# Reading a nanobody interface on a Termititenax Smr domain protein

The starting design was a nanobody (VHH) modelled against a putative Smr domain-containing protein from Termititenax, where it sat across a helical patch and the neighbouring loops.

Target sequence, which may be one domain of the protein: MLKIKRFDLHPYRPTVDEALVLVEQALLSAKRRGCKAVKIIHGCGKIRAELPEFLRGRYKFCAGDKFELFAEEGRAILTACPELAKDRDFNKYNAGITVVAL

Starting nanobody: QVQLQESGGGSVQAGGSLTLSCAASGYTGRINFWGWFRQAPGKENEGVAAILIAVDYITYADSVKGRFTISRDNAKDTVYLRMNSLKPEDTAIYYCASIFIDPRGGDYYLYWGQGTQVTVSS

Folding the sequences together gives this model.
């Protein structure tokens, strides 16, 4: 079973509202399949700007540029899912992704 | 009550070495994270070195790689920071931080020590 699911929004060319629907569907599907986390690939535009508010209060998450042990968000996500320390984007400050713990 | 106690700070000439220690006591559960952070006068707190215990992952700030070594002694609930080739830029208050995971509910708590001063003279 995959512990970390990758979900790339770019092939869909979504509007912000479409992206949020796709993200919700991907998170619910991954949770039902028993995944531990989802890495959402969204780029550095409006989706990145809007995604935190959509996730806040619903999921523990970490922006890609905070995906490291010296940031509070990074420590929280890695405490929830330590296997994320093996992800190739860990410590890479990739602002085009968001990591969500399930 | 949980306590983190740093020791080993002091004054040293540039090029010298110091080893910091941080001992944890008064906690329940298990330690999942050790971190060393520092704050120089007029600057923000910055990460120096850390261990994520569950996957045995160790990381360092770029500015200290090759000079500093983090290690731990599980039997003593202690983390260490060995600092070699010290520079005046390393002058700061050094803080230990730890995350304890509650054995009953899986909740976790972050705690900080009081800090220990390191001063490096040129």
């Amino acid at each position: 079973m995959l512990k970390i699911k990758r979900f790339d929004l770019h092939p869909y060319r979504p509007t912000v509202d479409e992206a949020l629907v796709l993200v919700e569907q991907a998170l619910l599907s991954a949770k039902r399949r028993g995944c531990k986390a989802v890495k959402i690939i969204h780029g550095c535009g409006k989706i990145r700007a809007e995604l935190p508010e959509f996730l806040r209060g619903r999921y523990k998450f970490c922006a890609g540029d905070k995906f490291e042990l010296f940031a509070e968000e990074g420590r929280a996500i890695l405490t929830a899912c330590p296997e994320l320390a093996k992800d190739r984007d860990f410590n890479k400050y990739n602002a085009g992704i968001t990591v969500v713990a399930l | 009550q949980v306590q983190l106690q740093e020791s080993g700070g002091g004054s040293v000439q540039a090029g010298g070495s110091l080893t910091l220690s941080c001992a944890a006591s008064g906690y329940t559960g298990r330690i999942n994270f050790w971190g060393w952070f520092r704050q120089a006068p007029g600057k923000e707190n910055e990460g120096v070195a850390a261990i994520l215990i569950a996957v045995d992952y160790i990381t360092y700030a770029d500015s200290v790689k090759g000079r500093f070594t983090i290690s731990r002694d599980n039997a003593k609930d202690t983390v260490y920071l060995r600092m070699n080739s010290l520079k005046p830029e390393d002058t700061a208050i050094y803080y230990c931080a730890s995350i304890f995971i509650d054995p009953r509910g899986g909740d976790y708590y972050l705690y900080w020590g009081q800090g220990t001063q390191v001063t490096v003279s040129s």

Numbering is sequential along each chain and follows no antibody scheme. CDR2 supplied much of the interface: binder A50, Y57 and T59 gathered around target L69, while binder L52, A54 and V55 covered target P82. From CDR1, F33 lay against target L69 and R75, and framework F37 met target F70. In CDR3, I99 rested on target R75 and Y108 on target T79.

All structures and binding effects here were computed, so experiments could tell a different story.

## 1. Y57Q

The CDR2 substitution Y57Q was predicted to be tolerated, with no clear gain or loss. Tyrosine had touched target L69, A85 and F90, and glutamine kept A85 and F90. Binder T59 also left target L69, but binder L52 picked it up, and binder A50 reached target F70. The aromatic ring therefore seemed dispensable, perhaps because its neighbours compensated. The starting design remained the running best.

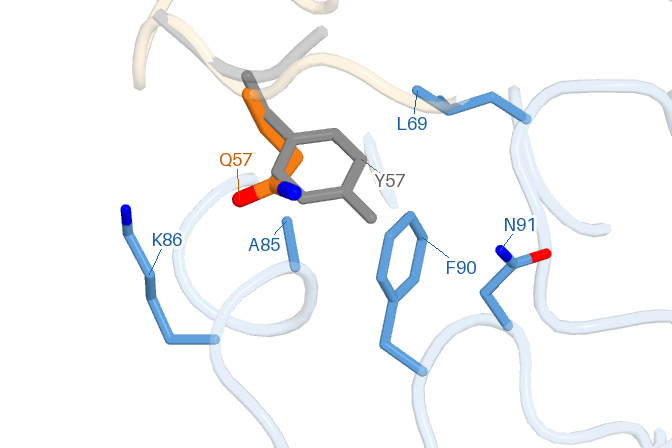
Binder Y57Q, with the old side chain in gray, the new one in orange, and target L69, A85, K86, F90 and N91 in blue. The close-ups each come from a single predicted structure, whose polar contacts are dashed; some don't hold up in repeat predictions, and the text doesn't count them.

## 2. I99E

Predicted affinity was about the same with I99E in CDR3. Like isoleucine, glutamate lay against target R75, and it added a salt bridge to that residue. Binder N32 gained a hydrogen bond to target T79, but binder F33 lost target L69, and binder L52 and A54 came off target P82. Lost nonpolar packing may have cancelled the polar gains. The substitution was not kept.

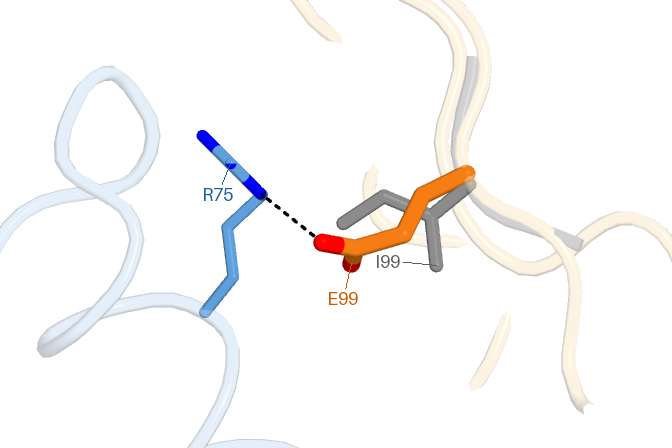
Binder I99E beside target R75, with the old binder laid onto the new pose.

## 3. N32G

N32G, in CDR1, was predicted to improve binding. Asparagine and glycine both only grazed target T79, so the visible gains lay elsewhere: binder A50 met target F70, binder L52 met target L69, and binder I99 reached target T79. Glycine has no side chain and permits unusual backbone angles, which may have let the surrounding loops settle more closely. This mutant became the running best.

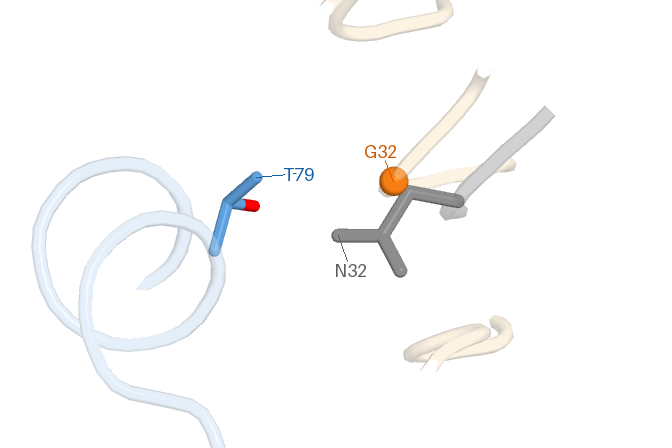
Binder N32G near target T79.

## 4. G32N and L110I

Restoring asparagine with G32N, together with L110I in CDR3, was disfavored by the calculation. Binder position 32 still made only glancing contact with target T79, as did position 110 with target R75. However, binder I99 lost target T79 and binder Y108 lost target K60, a contact present in the running best. Undoing the glycine could account for the decline, so little could be concluded about I110.

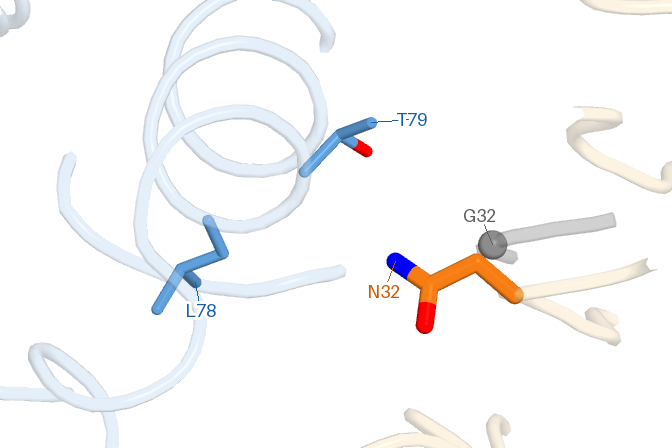
Binder G32N with target L78 and T79.

## 5. R30K and G32N

Predicted affinity was far lower when R30K accompanied G32N. Neither arginine nor lysine at binder position 30 held a lasting contact with the target, and N32 again just brushed target T79. Binder Y57 gained target A85, while binder I99 and Y108 again lost target T79 and K60, respectively. These contacts did not explain why the drop was so much larger than in the previous mutant.

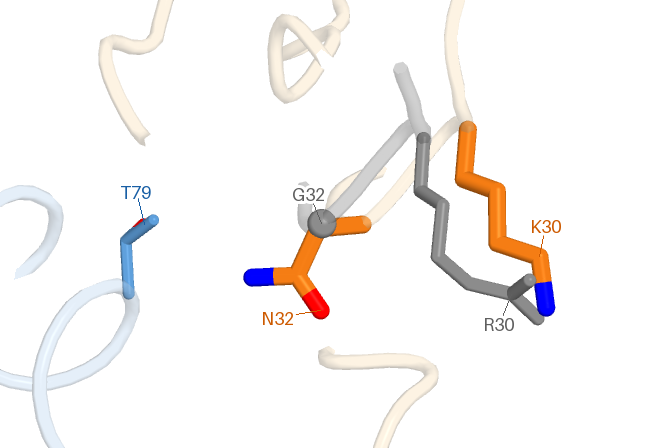
Binder R30K and G32N, shown with target T79.

## 6. A50E and A54F

The CDR2 pair A50E and A54F was predicted to be severely damaging. Binder A50 had fitted against target L69 and F70, and binder A54 against target P82. The mutant could not be placed reliably, so its contacts were unknown. A carboxylate is costly to bury among nonpolar groups, and a phenyl ring needs far more room than a methyl, so either substitution could have been responsible.

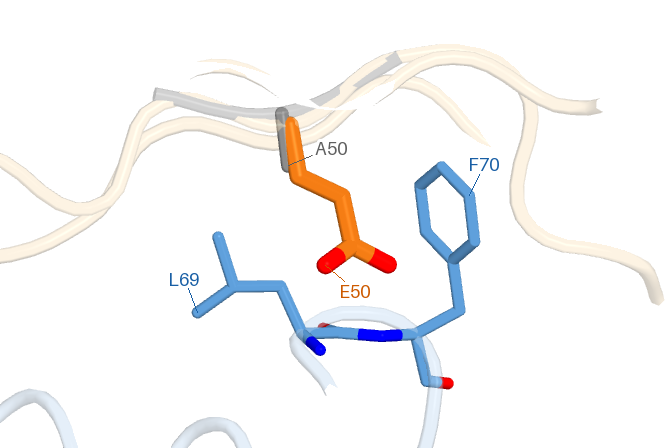
Binder A50E beside target L69 and F70, with the mutant laid onto the earlier design's pose.

## 7. A50N and I99R

The mutant carrying A50N and I99R underperformed badly in silico. No dependable binding mode emerged to replace the packing of binder A50 on target L69 and F70, or of binder I99 on target R75 and T79. Asparagine may have been too large and polar for the alanine's place, while arginine would have brought positive charge toward target R75. Their effects could not be separated.

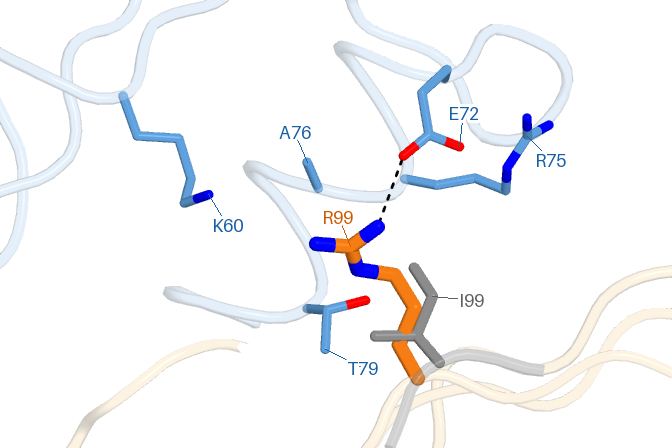
Binder I99R with target K60, E72, R75, A76 and T79.

## 8. G32N and Y57I

Combining G32N with Y57I was predicted to impair binding. In the running best, binder Y57 lay against target L69 and F90 and hydrogen-bonded to target N91, whereas isoleucine touched target A85 and F90. Binder N32 formed a hydrogen bond to target T79, and binder L110 settled onto target R75. Yet binder I99 again lost target T79, a recurring change that cast suspicion on the asparagine without clearing the isoleucine.

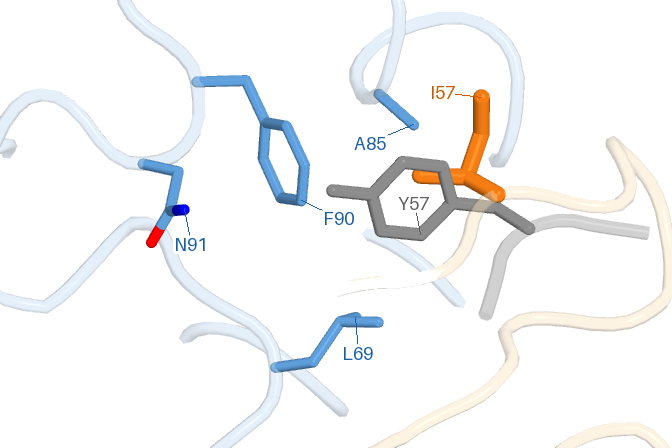
Binder Y57I among target L69, A85, F90 and N91.

## 9. F33Y and Y57N

F33Y with Y57N left predicted affinity essentially unchanged. Binder Y33 preserved the ring's packing on target L69 and R75 and added a hydrogen bond to the L69 backbone. Binder N57 touched target A85 and F90, giving up the tyrosine's contacts with target L69 and N91. The substitutions may each have been neutral or may have offset one another, and neither was carried forward.

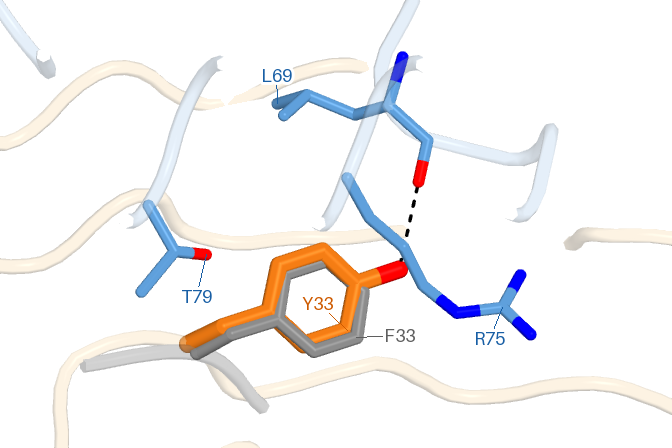
Binder F33Y with target L69, R75 and T79.

## 10. I99V and L110M

The calculation disfavored the CDR3 substitutions I99V and L110M. Binder I99 had spanned target R75 and T79, but valine, one carbon smaller, reached only T79. Binder M110 lay against target R75, which leucine had scarcely reached. One reading is that methionine could not make up for the shorter side chain at 99, although it may have carried a cost of its own.

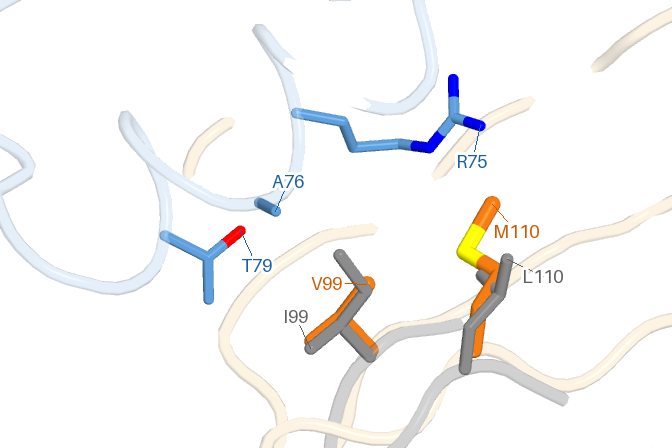
Binder I99V and L110M facing target R75, A76 and T79.

## 11. L52Y

On its own, L52Y in CDR2 was predicted to impair binding severely. Leucine had nestled among target L69, L78 and P82, a thoroughly nonpolar group, and the tyrosine mutant had no trustworthy placement. Here the damage could be assigned to a single substitution. The likely cause was a rigid ring too large for the space, possibly aggravated by burial of its hydroxyl.

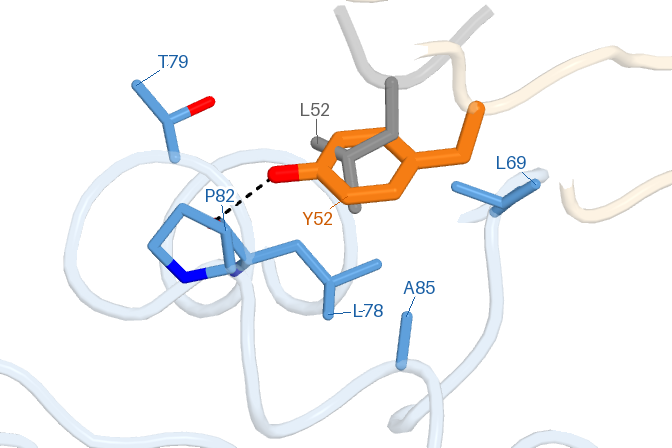
Binder L52Y with target L69, L78, T79, P82 and A85.

## 12. L52N and T59Y

Predicted affinity fell sharply with L52N and T59Y. Binder L52 had contacted target L69, L78 and P82, and binder T59 had contacted target L69 and F70, but the new complex was too uncertain to read. Asparagine is near leucine in size, yet its amide would suit that greasy surface poorly. Tyrosine at 59 could also have crowded the target loop.

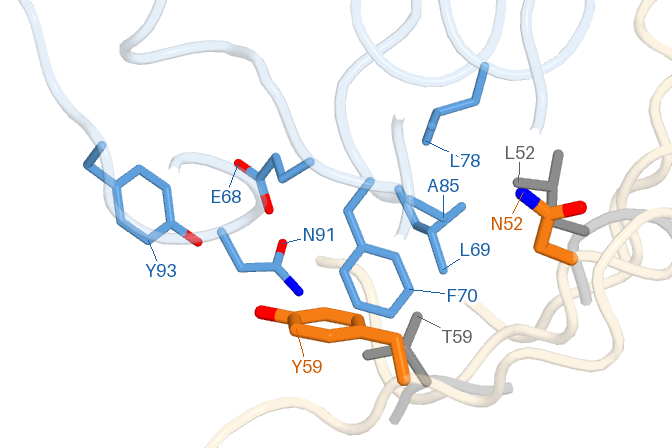
Binder L52N and T59Y, with target residues including L69, F70, L78 and N91.

## 13. L52F and Y108M

L52F paired with Y108M was strongly disfavored by the calculation. Binder F52 retained target L69, L78 and P82 and extended to target T79, while binder position 108 moved from target K60 and A80 to A76 and T79. Binder T59 gained a hydrogen bond to target N91, and binder I99 lost target T79. The new side chains may have displaced I99, but the contacts did not readily explain so large a decline.

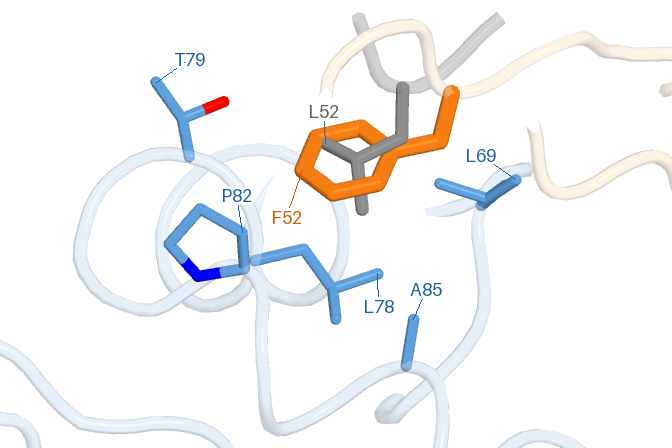
Binder L52F with target L69, L78, T79, P82 and A85.

## 14. Y57I and L110E

The mutant with Y57I and L110E outperformed the running best in silico. Where leucine had only skimmed target R75, binder E110 lay along it and formed a salt bridge. Binder I57 touched just target A85, giving up the tyrosine's packing on target L69 and F90 and its hydrogen bond to N91. Binder T59 also lost target L69.

The charge pair was a plausible source of the gain, though neither substitution was tested alone. Both were carried forward with G32 as the new running best.

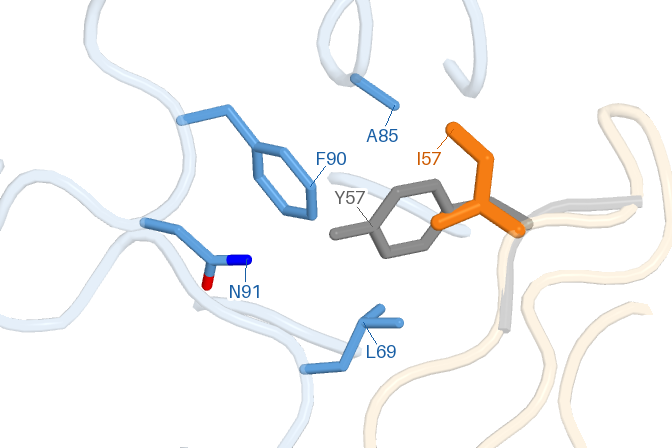
Binder Y57I beside target L69, A85, F90 and N91.

## 15. F33D and T59W

F33D together with T59W was predicted to be highly damaging. Binder F33 had bridged target L69 and R75, and binder T59 had rested on target F70. No reliable arrangement was found for the mutant. Aspartate can pair with arginine, but it could hardly replace a ring's broad nonpolar face, and tryptophan may have been too bulky at 59.

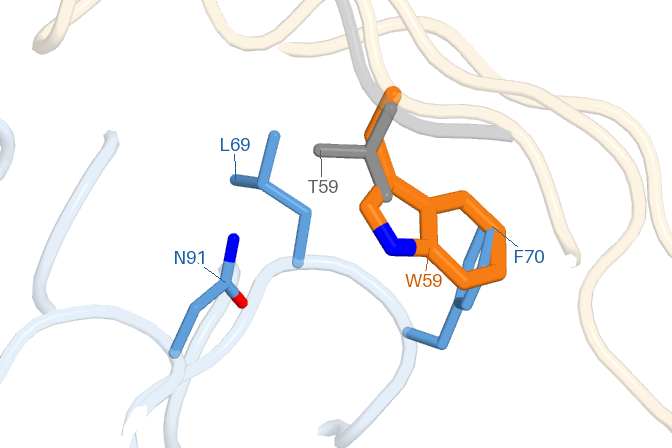
Binder T59W near target L69, F70 and N91, with the mutant laid onto the earlier design's pose.

## 16. I101P

In CDR3, I101P was predicted to be tolerated, with no clear advantage. Isoleucine had touched target T79, whereas proline made no persistent contact. Binder Y108 lost target K60, and binder E110 came close to the like-charged target E72. Since these shifts had little net effect, the contact at 101 appeared to be peripheral. The running best kept its isoleucine.

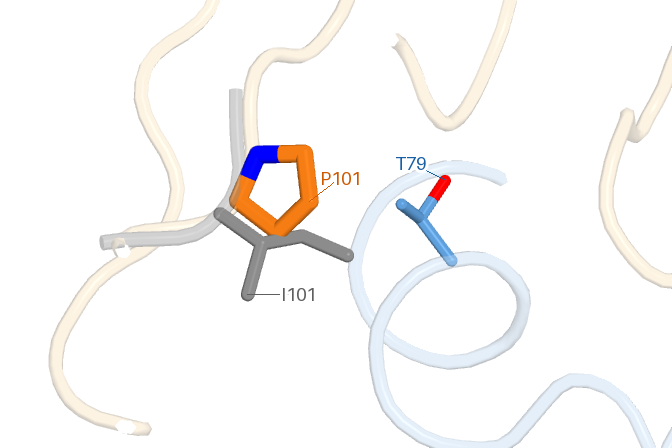
Binder I101P near target T79.

## 17. A54G and I99N

Predicted affinity was lower with A54G and I99N. Glycine removed the methyl group that had met target P82. Binder N99 stayed against target T79 and hydrogen-bonded to it, but no longer reached target R75. Binder E110 also lost its packing on target R75, and binder Y108 left target K60. The new hydrogen bond apparently did not repay the lost packing, whichever substitution mattered more.

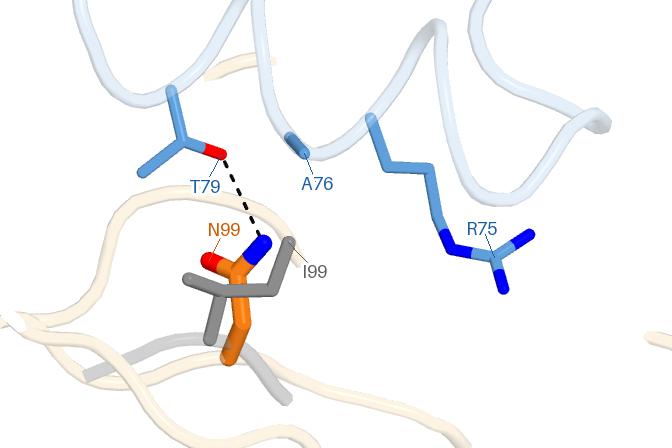
Binder I99N with target R75, A76 and T79.

## 18. G32N and T59P

G32N combined with T59P underperformed by a wide margin in silico. Binder P59 kept target F70 and added target L69, while N32, like glycine, hardly met target T79. Packing was lost between binder A50 and target L69, binder I99 and target T79, and binder E110 and target R75, with E110 drawing near the negative target E72. Proline lacks a backbone NH and may have distorted the strand, adding to the likely cost of restoring asparagine.

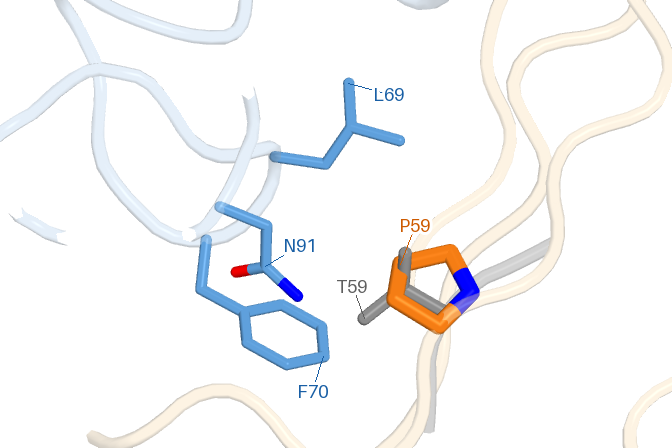
Binder T59P with target L69, F70 and N91.

## The resulting design

The overall best was mutant 14, carrying N32G, Y57I and L110E. Its predicted affinity was far higher than that of the starting design, and its interface was modelled with confidence.

Final nanobody: QVQLQESGGGSVQAGGSLTLSCAASGYTGRIGFWGWFRQAPGKENEGVAAILIAVDIITYADSVKGRFTISRDNAKDTVYLRMNSLKPEDTAIYYCASIFIDPRGGDYYEYWGQGTQVTVSS

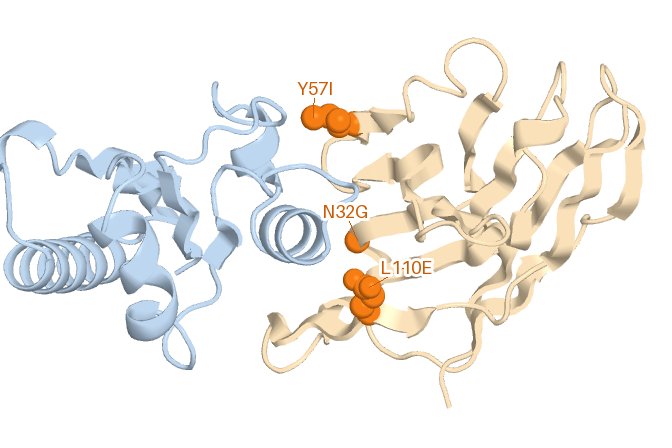
The whole final complex, with the target in pale blue, the binder in pale orange, and side chains that differ from the start as orange spheres.

## What this target wants from a binder

The predictions favored a closely fitted, mostly nonpolar surface over target L69, F70, L78 and P82. The binder supplied it with aromatic rings at 33 and 37, leucine at 52, and compact side chains at 50, 54, 55 and 59. Binder position 57 was more forgiving and did not appear to need a ring.

Along the target helix, the calculations preferred binder I99 spanning target R75 and T79, with glycine at binder position 32 apparently helping it reach. The best design also paired binder E110 with target R75 and laid binder Y108 across target K60, A76 and A80. A salt bridge to R75 from binder position 99 brought no net gain, which suggested that a charge pair pays only when the main packing survives.

The clearest things to avoid, by prediction, were tyrosine at binder position 52 and a return to asparagine at 32. Paired substitutions, where blame was less certain, also argued against larger polar residues at 50, phenylalanine or asparagine at 52, aromatics or proline at 59, aspartate at 33, and shorter or positively charged side chains at 99.